Client: What surface of the target does this binder cover?

Consultant: A patch of helices and connecting loops on a DNA-binding helix-turn-helix protein from Eubacterium. The binder is an antibody Fv.

Client: These are the starting sequences, numbered sequentially along each chain.

Target: MNKEPETFNSLEQIKKICKEQGISVYKLSKESGIPYSSLNNMFNRNTDPSLSTLTKICYGLNISLSDFFSPAPSNVLLLNDEDREFMQLYNLLPKTKKQRLRAYLDGLVDDERSR

Binder: VH: QVQLQQSGADLVRPGASVKLSCTASGFDMSRHFIHWVKQRPEQGLEWIGRIKPGFGVTKYAPKFQDKATLTADTSSNTAYLQLSSLTSEDTAVYYCGRDHHIQSWGQGTTLTVSS VL: DIVMTQSQKLMSTSVGDRVSITCKASQIVLEDVAWYQQKPGQSPKPLIYLASQRFTGVPDRFTGSGSGTDFTLTINNVQSDDLADYFCLQAYSDTLTFGAGTKLELK

Predicted complex (target, then binder):
């Protein structure tokens, strides 16, 4: 795999995102500014979009061009309710109190590691 | 699992402003559309607007254009609905929802505007 | 704005019946229609999108049909758990609009 040029199937990625969002071809046309007939032909004939066309499609789907070519971002974690509540409280704190909380947590972690 | 967790019920005075939150888990909000919907008893469901969090682009129903402001913080995976100049007509349950046919819904936030 | 009209505000039925709930758009919306079920105190539950596609986990006794302006949600073999309010939505235009709802109750 790594010895050969990798090919990316832009059309299959577009179809995947459209299925996930439940978007119609008409609605994609409205959101991207691409004429309905052009999108319909692309899907029906399995035509790869140009970079210009792909940029408009990504805007229409609310995905950056860089994210379109990447796997789902690893920084979006599934948080349980307890962790989500903690993060929400943390985000309400002013900067100075956030720093104090981080120092307290560092101390607690050091205690656990010395066991 | 796809979840939308909304902020808790709020009681506010007429003339005030409020900011309701909607935090996503199980997906990256910057790759999806987020809608806001108002529900009053006897009035049914009213679409307020939607945001493309990745681009910060919004669209509003005409009725809510001067009432509502939609924002998002993609680093916290959270969308916000700000309502201004509150009146008794703003007393309602507010929902956030994901994507074009609103295929995932938050649990709703009850807002009560009372003197 | 596109008006979605659910002319049946209340429908009475019995367990085991087949019921049809209608929704009419004030202009053509192609297939960009969804259906929702809502019980008291709960958020809407998605049933149908793109006029006829069931969301994951929706029983096959719920079917959607129609295109253009006239849409129907059909519930076959009604169960007591199906007693709820039902709303249509058009997502065709830039401004999404809901029907006023149809309440399904027991005779």
């Amino acid at each position: 795999m790594n010895k050969e040029p990798e090919t990316f199937n832009s059309l299959e990625q577009i179809k995947k995102i459209c299925k996930e969002q439940g978007i119609s071809v008409y609605k994609l046309s409205k959101e991207s500014g691409i004429p309905y007939s052009s999108l319909n032909n692309m899907f029906n004939r399995n035509t790869d979009p140009s970079l210009s066309t792909l940029t408009k499609i990504c805007y229409g789907l609310n995905i950056s061009l860089s994210d379109f070519f990447s796997p789902a971002p690893s920084n979006v974690l599934l948080l349980n309710d307890e962790d989500r509540e903690f993060m929400q409280l943390y985000n309400l704190l002013p900067k100075t109190k956030k720093q104090r909380l981080r120092a307290y947590l560092d101390g607690l972690v050091d205690d656990e590691r010395s066991r | 699992q796809v979840q939308l967790q909304q902020s808790g019920a709020d009681l506010v005075r007429p003339g005030a402003s409020v900011k309701l939150s909607c935090t996503a888990s199980g997906f990256d909000m910057s790759r999806h559309f987020i809608h806001w919907v108002k529900q009053r008893p006897e009035q049914g469901l009213e679409w307020i607007g939607r945001i493309k969090p990745g681009f910060g682009v919004t669209k509003y129903a005409p009725k809510f254009q001067d009432k509502a402001t939609l924002t998002a913080d993609t680093s916290s995976n959270t969308a916000y609905l700000q309502l201004s100049s509150l009146t008794s007509e703003d007393t309602a349950v507010y929902y956030c929802g994901r994507d074009h046919h609103i295929q995932s819904w938050g649990q709703g936030t009850t807002l009560t505007v009372s003197s | 704005d596109i008006v979605m009209t659910q002319s049946q505000k209340l429908m009475s039925t019995s367990v085991g019946d087949r019921v049809s709930i209608t929704c009419k758009a004030s202009q053509i919306v192609l297939e960009d229609v969804a259906w929702y079920q809502q019980k008291p105190g709960q958020s809407p539950k998605p049933l149908i999108y793109l006029a006829s596609q069931r969301f994951t986990g929706v029983p096959d006794r719920f079917t959607g049909s129609g295109s253009g302006t006239d849409f129907t949600l059909t519930i076959n073999n009604v169960q007591s758990d199906d007693l709820a309010d039902y709303f249509c939505l058009q997502a065709y235009s830039d401004t999404l609009t809901f029907g006023a709802g149809t309440k399904l109750e027991l005779k």

Consultant: All structures and binding effects here are computed estimates that experiments would have to confirm. I'll label binder residues heavy or light; the rest are the target's. Each trial is compared with the reference, the best design so far.

Client: The first trial changes heavy Ser30 to Gln, heavy His32 to Tyr and light Asp32 to Thr. Both heavy residues hydrogen-bond to Asn62 through their backbones, the histidine also rests on Glu20, and the aspartate bonds to Ser24. Is this a gain-of-binding variant?

Consultant: No, predicted binding falls sharply. No reliable complex emerges, and no single edit can be blamed.

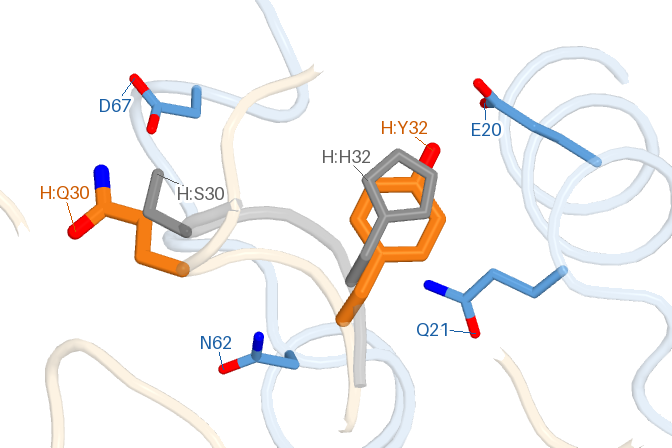
Heavy His32 to Tyr and Ser30 to Gln, overlaid on the reference near Glu20, Gln21, Asn62 and Asp67, with old side chains gray, new ones orange and target residues blue. Dashes in these pictures mark polar contacts in a single prediction; the text counts only contacts that most of the models share.

Client: Heavy Phe33, in CDR-H1, lies against Gln21, Glu31, Leu61 and Asn62. Does changing it to Gly favour binding?

Consultant: It strongly disfavours it in the model, leaving no dependable placement. Removing the ring probably hollows out the interface.

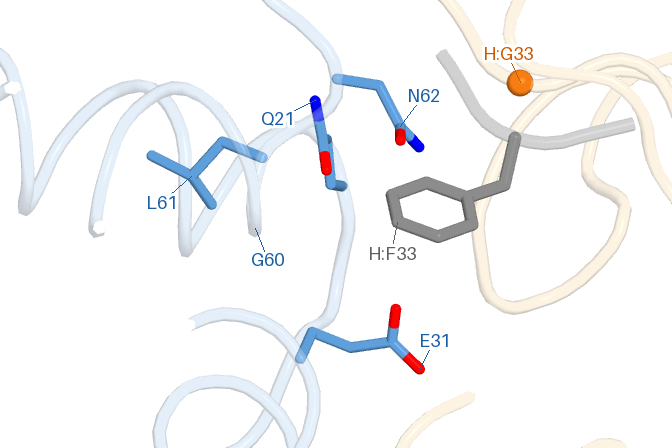
Heavy Phe33 to Gly, with Gln21, Glu31, Leu61 and Asn62.

Client: Heavy Arg31 salt-bridges Asp67, packs against it and Ile63, and bonds to Gln21 through its backbone. Should I order heavy Arg31 to Gln?

Consultant: Its predicted binding is worse. Glutamine keeps the packing and hydrogen-bonds to Asp67, but the binder shifts, and heavy Phe55 and Val57 lose contact with Ile63 and Tyr59, respectively. The positive charge likely anchors this region.

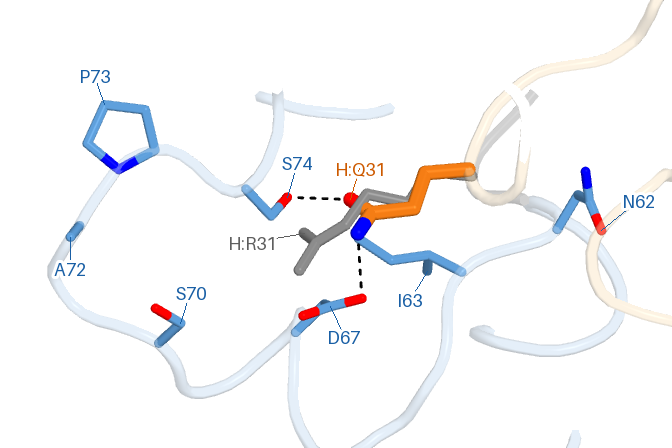
Heavy Arg31 to Gln, with Ile63 and Asp67.

Client: How does heavy His32 to Asn alone, at the Glu20 and Asn62 contacts, affect the favourability of binding?

Consultant: The computed favourability drops steeply. The backbone bond to Asn62 survives but the Glu20 packing goes, suggesting that the ring matters.

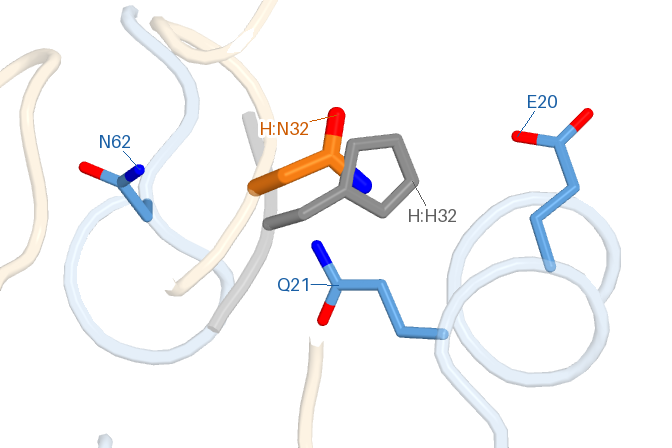
Heavy His32 to Asn, with Glu20, Gln21 and Asn62.

Client: Heavy Asp28 sits near the similarly charged Asp67. Which way would Thr there move binding?

Consultant: Downward, by prediction. Threonine finds no lasting contact, and heavy Arg31 stops packing against Ile63. Apparently, removing the repulsion is not enough.

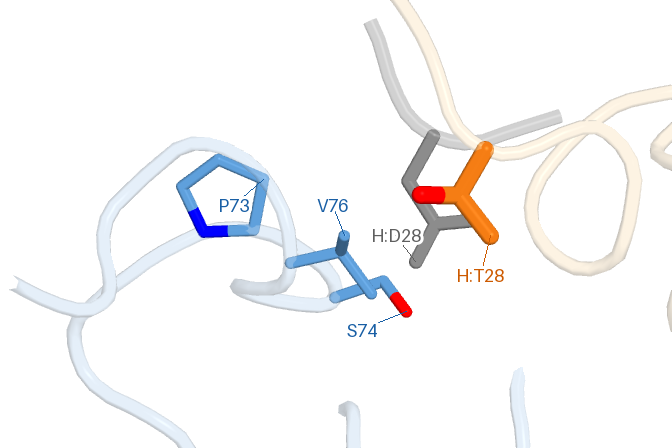
Heavy Asp28 to Thr, with Pro73, Ser74 and Val76.

Client: Next are heavy Gly26 to Ile, Met29 to Ser and His100 to Gln. The first two graze Leu78 and Asn62, respectively; the histidine bonds to Gln21 and packs against it and Ile23. Would these loosen the hold?

Consultant: Yes, greatly, in the prediction, with no trustworthy complex. Heavy His100 has the most contacts to lose, but its part isn't isolated.

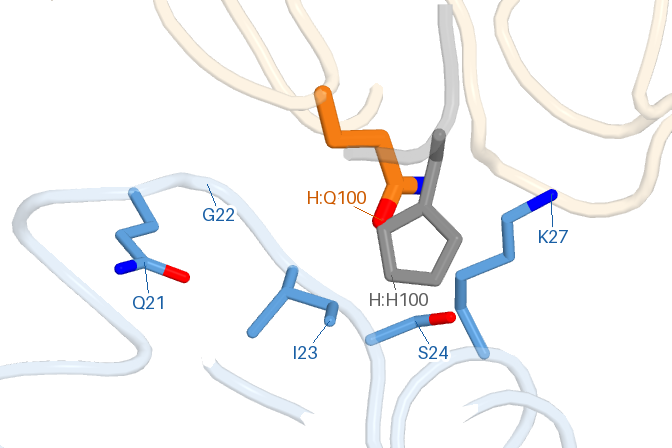
Heavy His100 to Gln, with Gln21, Gly22 and Ile23.

Client: Take heavy Arg31 to Phe, heavy Phe33 to Tyr and light Asp32 to Thr, at the Asp67 salt bridge, the Leu61 packing and the Ser24 bond. Is that a gain?

Consultant: No, a large predicted loss, and the binder's position is uncertain. Phenylalanine cannot form the salt bridge, which may contribute.

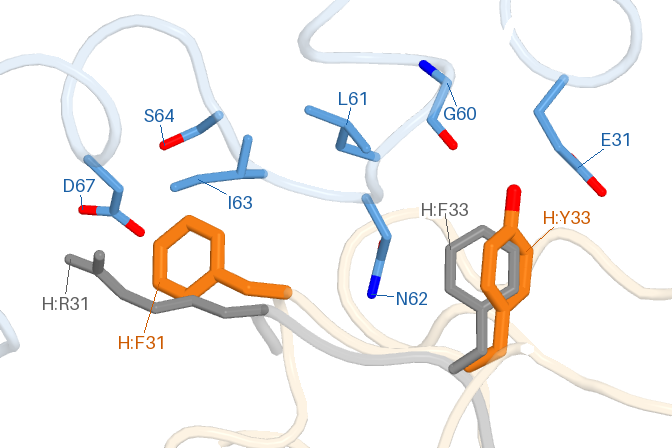
Heavy Arg31 to Phe and Phe33 to Tyr, overlaid on the reference near Glu31, Leu61, Asn62 and Asp67.

Client: Does heavy Phe33 to Tyr alone, amid Gln21, Glu31, Leu61 and Asn62, favour binding or disfavour it?

Consultant: Neither, the model suggests. Tyrosine bonds to Glu31 and the Gly60 backbone, but gives up the Gln21 packing. Light Asp94 also nears the like-charged Glu31, and heavy Arg31 loses its bond to Asp67's backbone. Gains and losses may cancel.

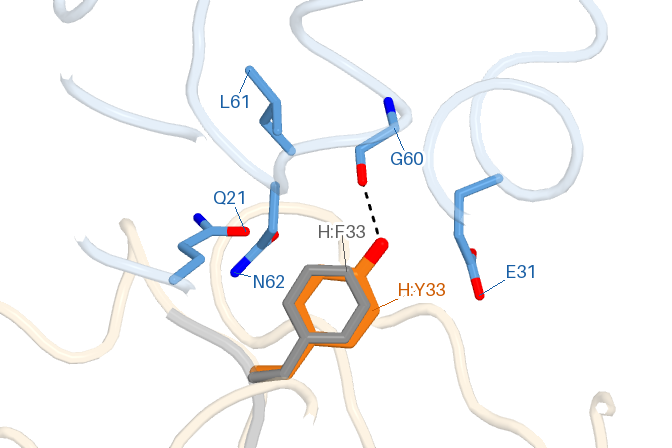
Heavy Phe33 to Tyr, with Gln21, Glu31, Gly60 and Leu61.

Client: I'm considering heavy Gly54 to Glu, heavy Asp99 to Asn and light Thr95 to Pro. The glycine's backbone bonds to Asn62, the aspartate rests on Gln21, and the threonine has no lasting contact. Better or worse?

Consultant: Much worse, as computed. Without a credible complex, contacts cannot explain why.

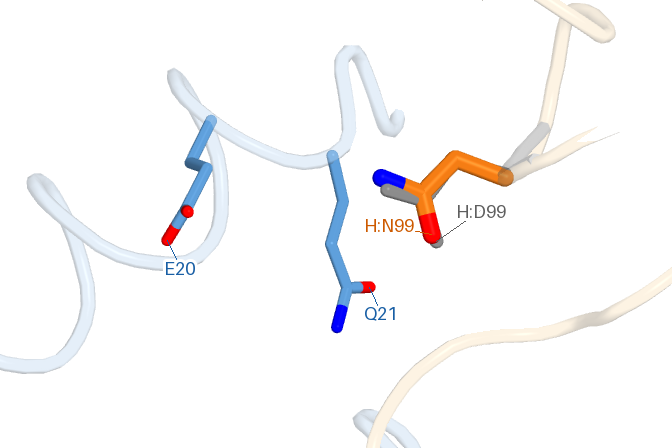
Heavy Asp99 to Asn, overlaid on the reference near Glu20 and Gln21.

Client: Heavy His32 rests on Glu20, heavy Phe33 on Leu61 and its neighbours, and heavy Arg50 salt-bridges Glu31. How favourable is binding with Phe, Tyr and Lys there, respectively?

Consultant: Far less so, by prediction, with no settled arrangement. Tyrosine alone is tolerated, so suspicion falls on the other edits or the combination.

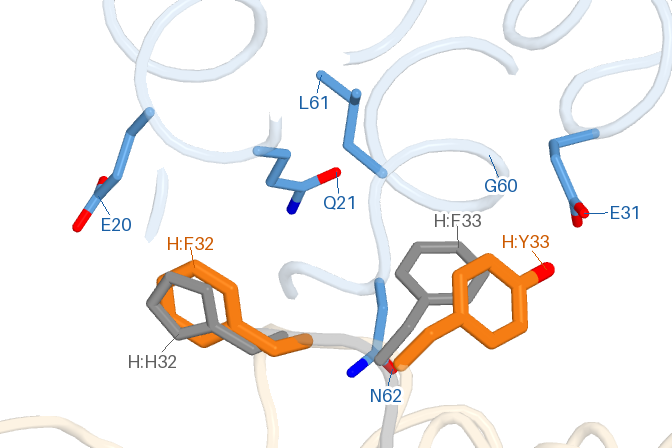
Heavy His32 to Phe and Phe33 to Tyr, overlaid on the reference near Glu20, Glu31 and Asn62.

Client: Now heavy Asp28 to Leu, heavy Asp99 to Asn and light Tyr92 to His. The aspartates lie near Asp67 and against Gln21, respectively; the tyrosine packs against and bonds to Tyr26. Which way does binding move?

Consultant: Upward in the model, so this becomes the reference, with all three edits. Heavy Leu28 meets Val76, heavy Asn99 stays against Gln21, and light His92 keeps the Tyr26 packing without the bond. Heavy Arg31 loses its bond to Asp67's backbone. Leucine may supply hydrophobic contact that threonine cannot, though no edit earns individual credit.

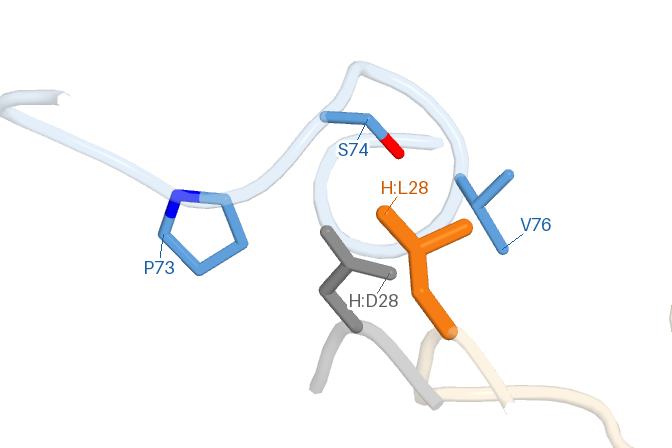
Heavy Asp28 to Leu, with Pro73, Ser74 and Val76.

Client: Light Asp94, in CDR-L3, just brushes Lys27 and Lys30. Would Gln there loosen the hold?

Consultant: Yes, it is predicted to. Glutamine only skims those lysines and Glu31. The negative charge may attract the lysines even without close contact.

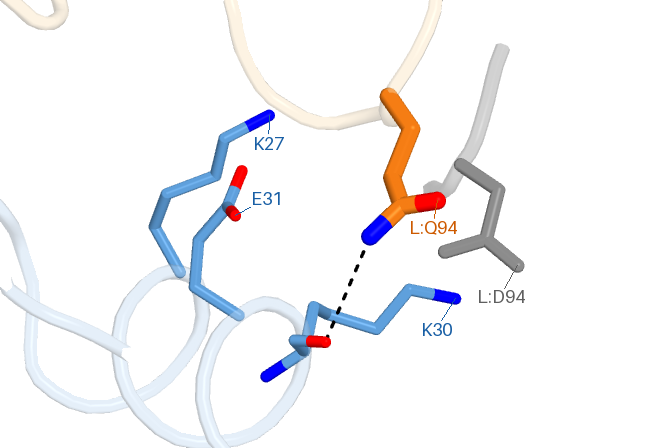
Light Asp94 to Gln, with Lys27, Lys30 and Glu31.

Client: Is heavy Arg50 to Lys alone, at the Glu31 salt bridge in CDR-H2, a gain-of-binding variant?

Consultant: No, modelled binding drops severely, and no reliable complex forms. The charge is unchanged, so arginine's reach and forked hydrogen-bonding tip probably matter.

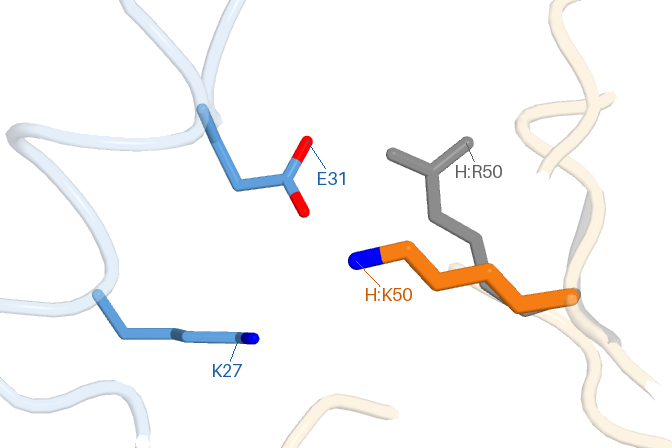
Heavy Arg50 to Lys, overlaid on the reference near Lys27 and Glu31.

Client: Consider heavy Phe27 to Tyr, His32 to Gly and Phe33 to Tyr. The first grazes Leu77; the others hold the Glu20 and Leu61 contacts. Does that favour binding?

Consultant: The prediction strongly disfavours it. Heavy Tyr27 finds no steady partner, heavy Gly32 bonds to Asn62 but leaves Glu20, and heavy Tyr33 contacts only Glu31 and Gly60. Heavy Arg31, Lys52 and Gly54 each lose a hydrogen bond. Losing the histidine ring plausibly contributes, as with asparagine.

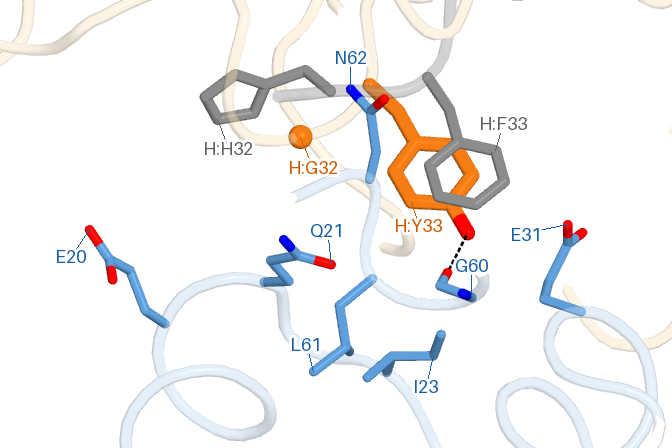
Heavy His32 to Gly and Phe33 to Tyr, with Glu20, Glu31, Gly60 and Asn62.

Client: What about ordering heavy Gly54 to Glu alone, where the backbone bonds to Asn62?

Consultant: Predicted binding improves, making this the reference. Glutamate keeps that bond and packs against Asn62 and Ser64, while heavy Met29 gains a backbone bond to Asn62. These additions seem to outweigh repulsion from Asp67. That casts suspicion on light Pro95 in the earlier combination, although the background differed.

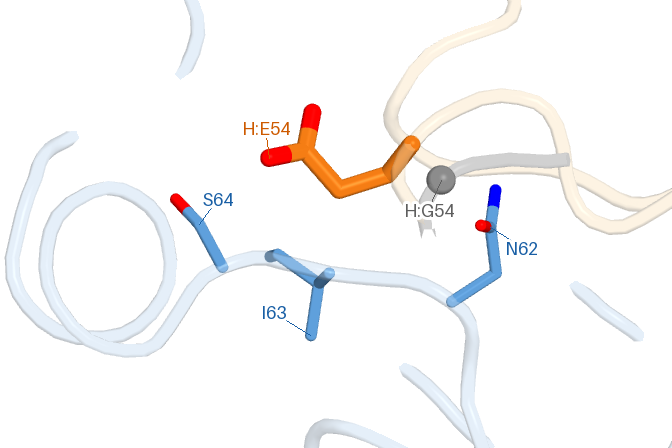
Heavy Gly54 to Glu, with Asn62, Ile63 and Ser64.

Client: With heavy Met29 now bonding to Asn62, how does Ile there affect the favourability of binding?

Consultant: The computed favourability is about unchanged. The bond persists, presumably because it uses the backbone. Methionine stays.

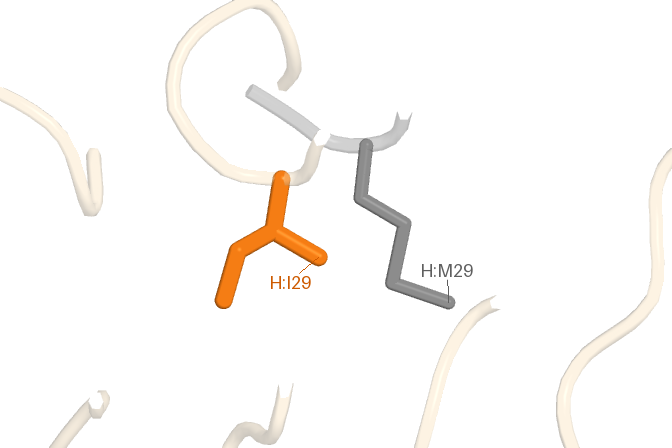
Heavy Met29 to Ile, with no target residue close enough to draw.

Client: Heavy Ser30 now only grazes Asn62, Ile63 and Asp67. Which way would Asp there move binding?

Consultant: It stays roughly put in the model. Aspartate sits near the like-charged Asp67, perhaps too peripherally to matter. Serine stays.

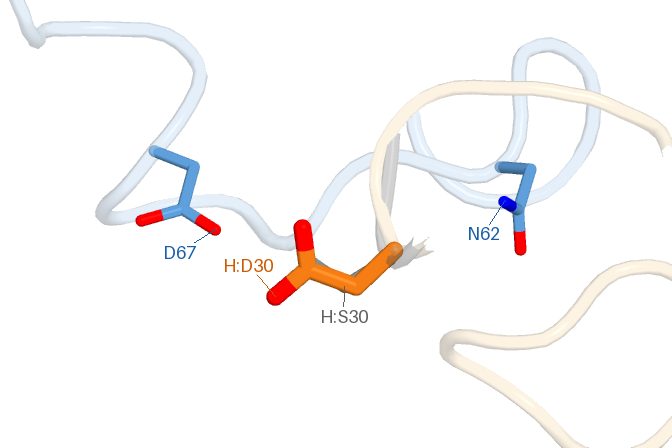
Heavy Ser30 to Asp near Asn62 and Asp67, with the reference overlaid on the new complex.

Client: Which design is best overall?

Consultant: The one with heavy Asp28 to Leu, Gly54 to Glu and Asp99 to Asn, plus light Tyr92 to His. Its predicted binding is far better than the start's, and its interface is modelled with confidence.

Final sequence: VH: QVQLQQSGADLVRPGASVKLSCTASGFLMSRHFIHWVKQRPEQGLEWIGRIKPEFGVTKYAPKFQDKATLTADTSSNTAYLQLSSLTSEDTAVYYCGRNHHIQSWGQGTTLTVSS VL: DIVMTQSQKLMSTSVGDRVSITCKASQIVLEDVAWYQQKPGQSPKPLIYLASQRFTGVPDRFTGSGSGTDFTLTINNVQSDDLADYFCLQAHSDTLTFGAGTKLELK

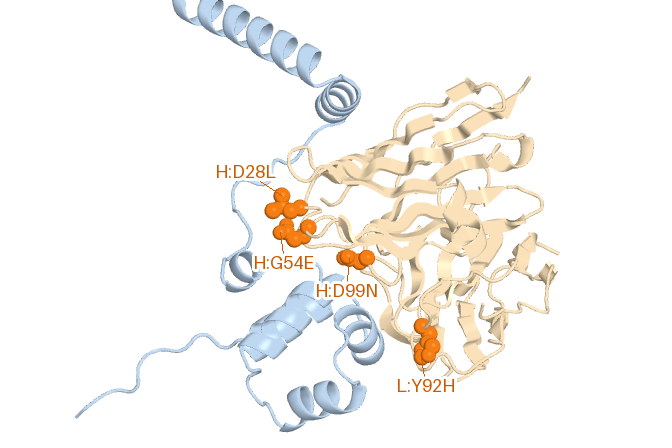
The final complex, with the target pale blue, the binder pale orange and the changed side chains as orange spheres.

Client: So what does this target want from a binder?

Consultant: The predictions favour arginines at heavy 31 and 50, facing Asp67 and Glu31, histidine at heavy 32 against Glu20, and an aromatic ring at heavy 33. Asn62 collects backbone hydrogen bonds and packing from heavy Glu54. Heavy Leu28 covers Pro73 and Val76, though its benefit isn't isolated. Heavy His100 meets Gln21 and Ile23, while the light chain covers Ser24, Tyr26 and Lys27 and does better with an acid at light 94.

They argue against removing the rings at heavy 32 and 33, neutralising heavy Arg31 or light Asp94, or treating lysine as equivalent to heavy Arg50. Nor do they reward simply deleting an acid near Asp67: the contacts a replacement makes seem to matter more.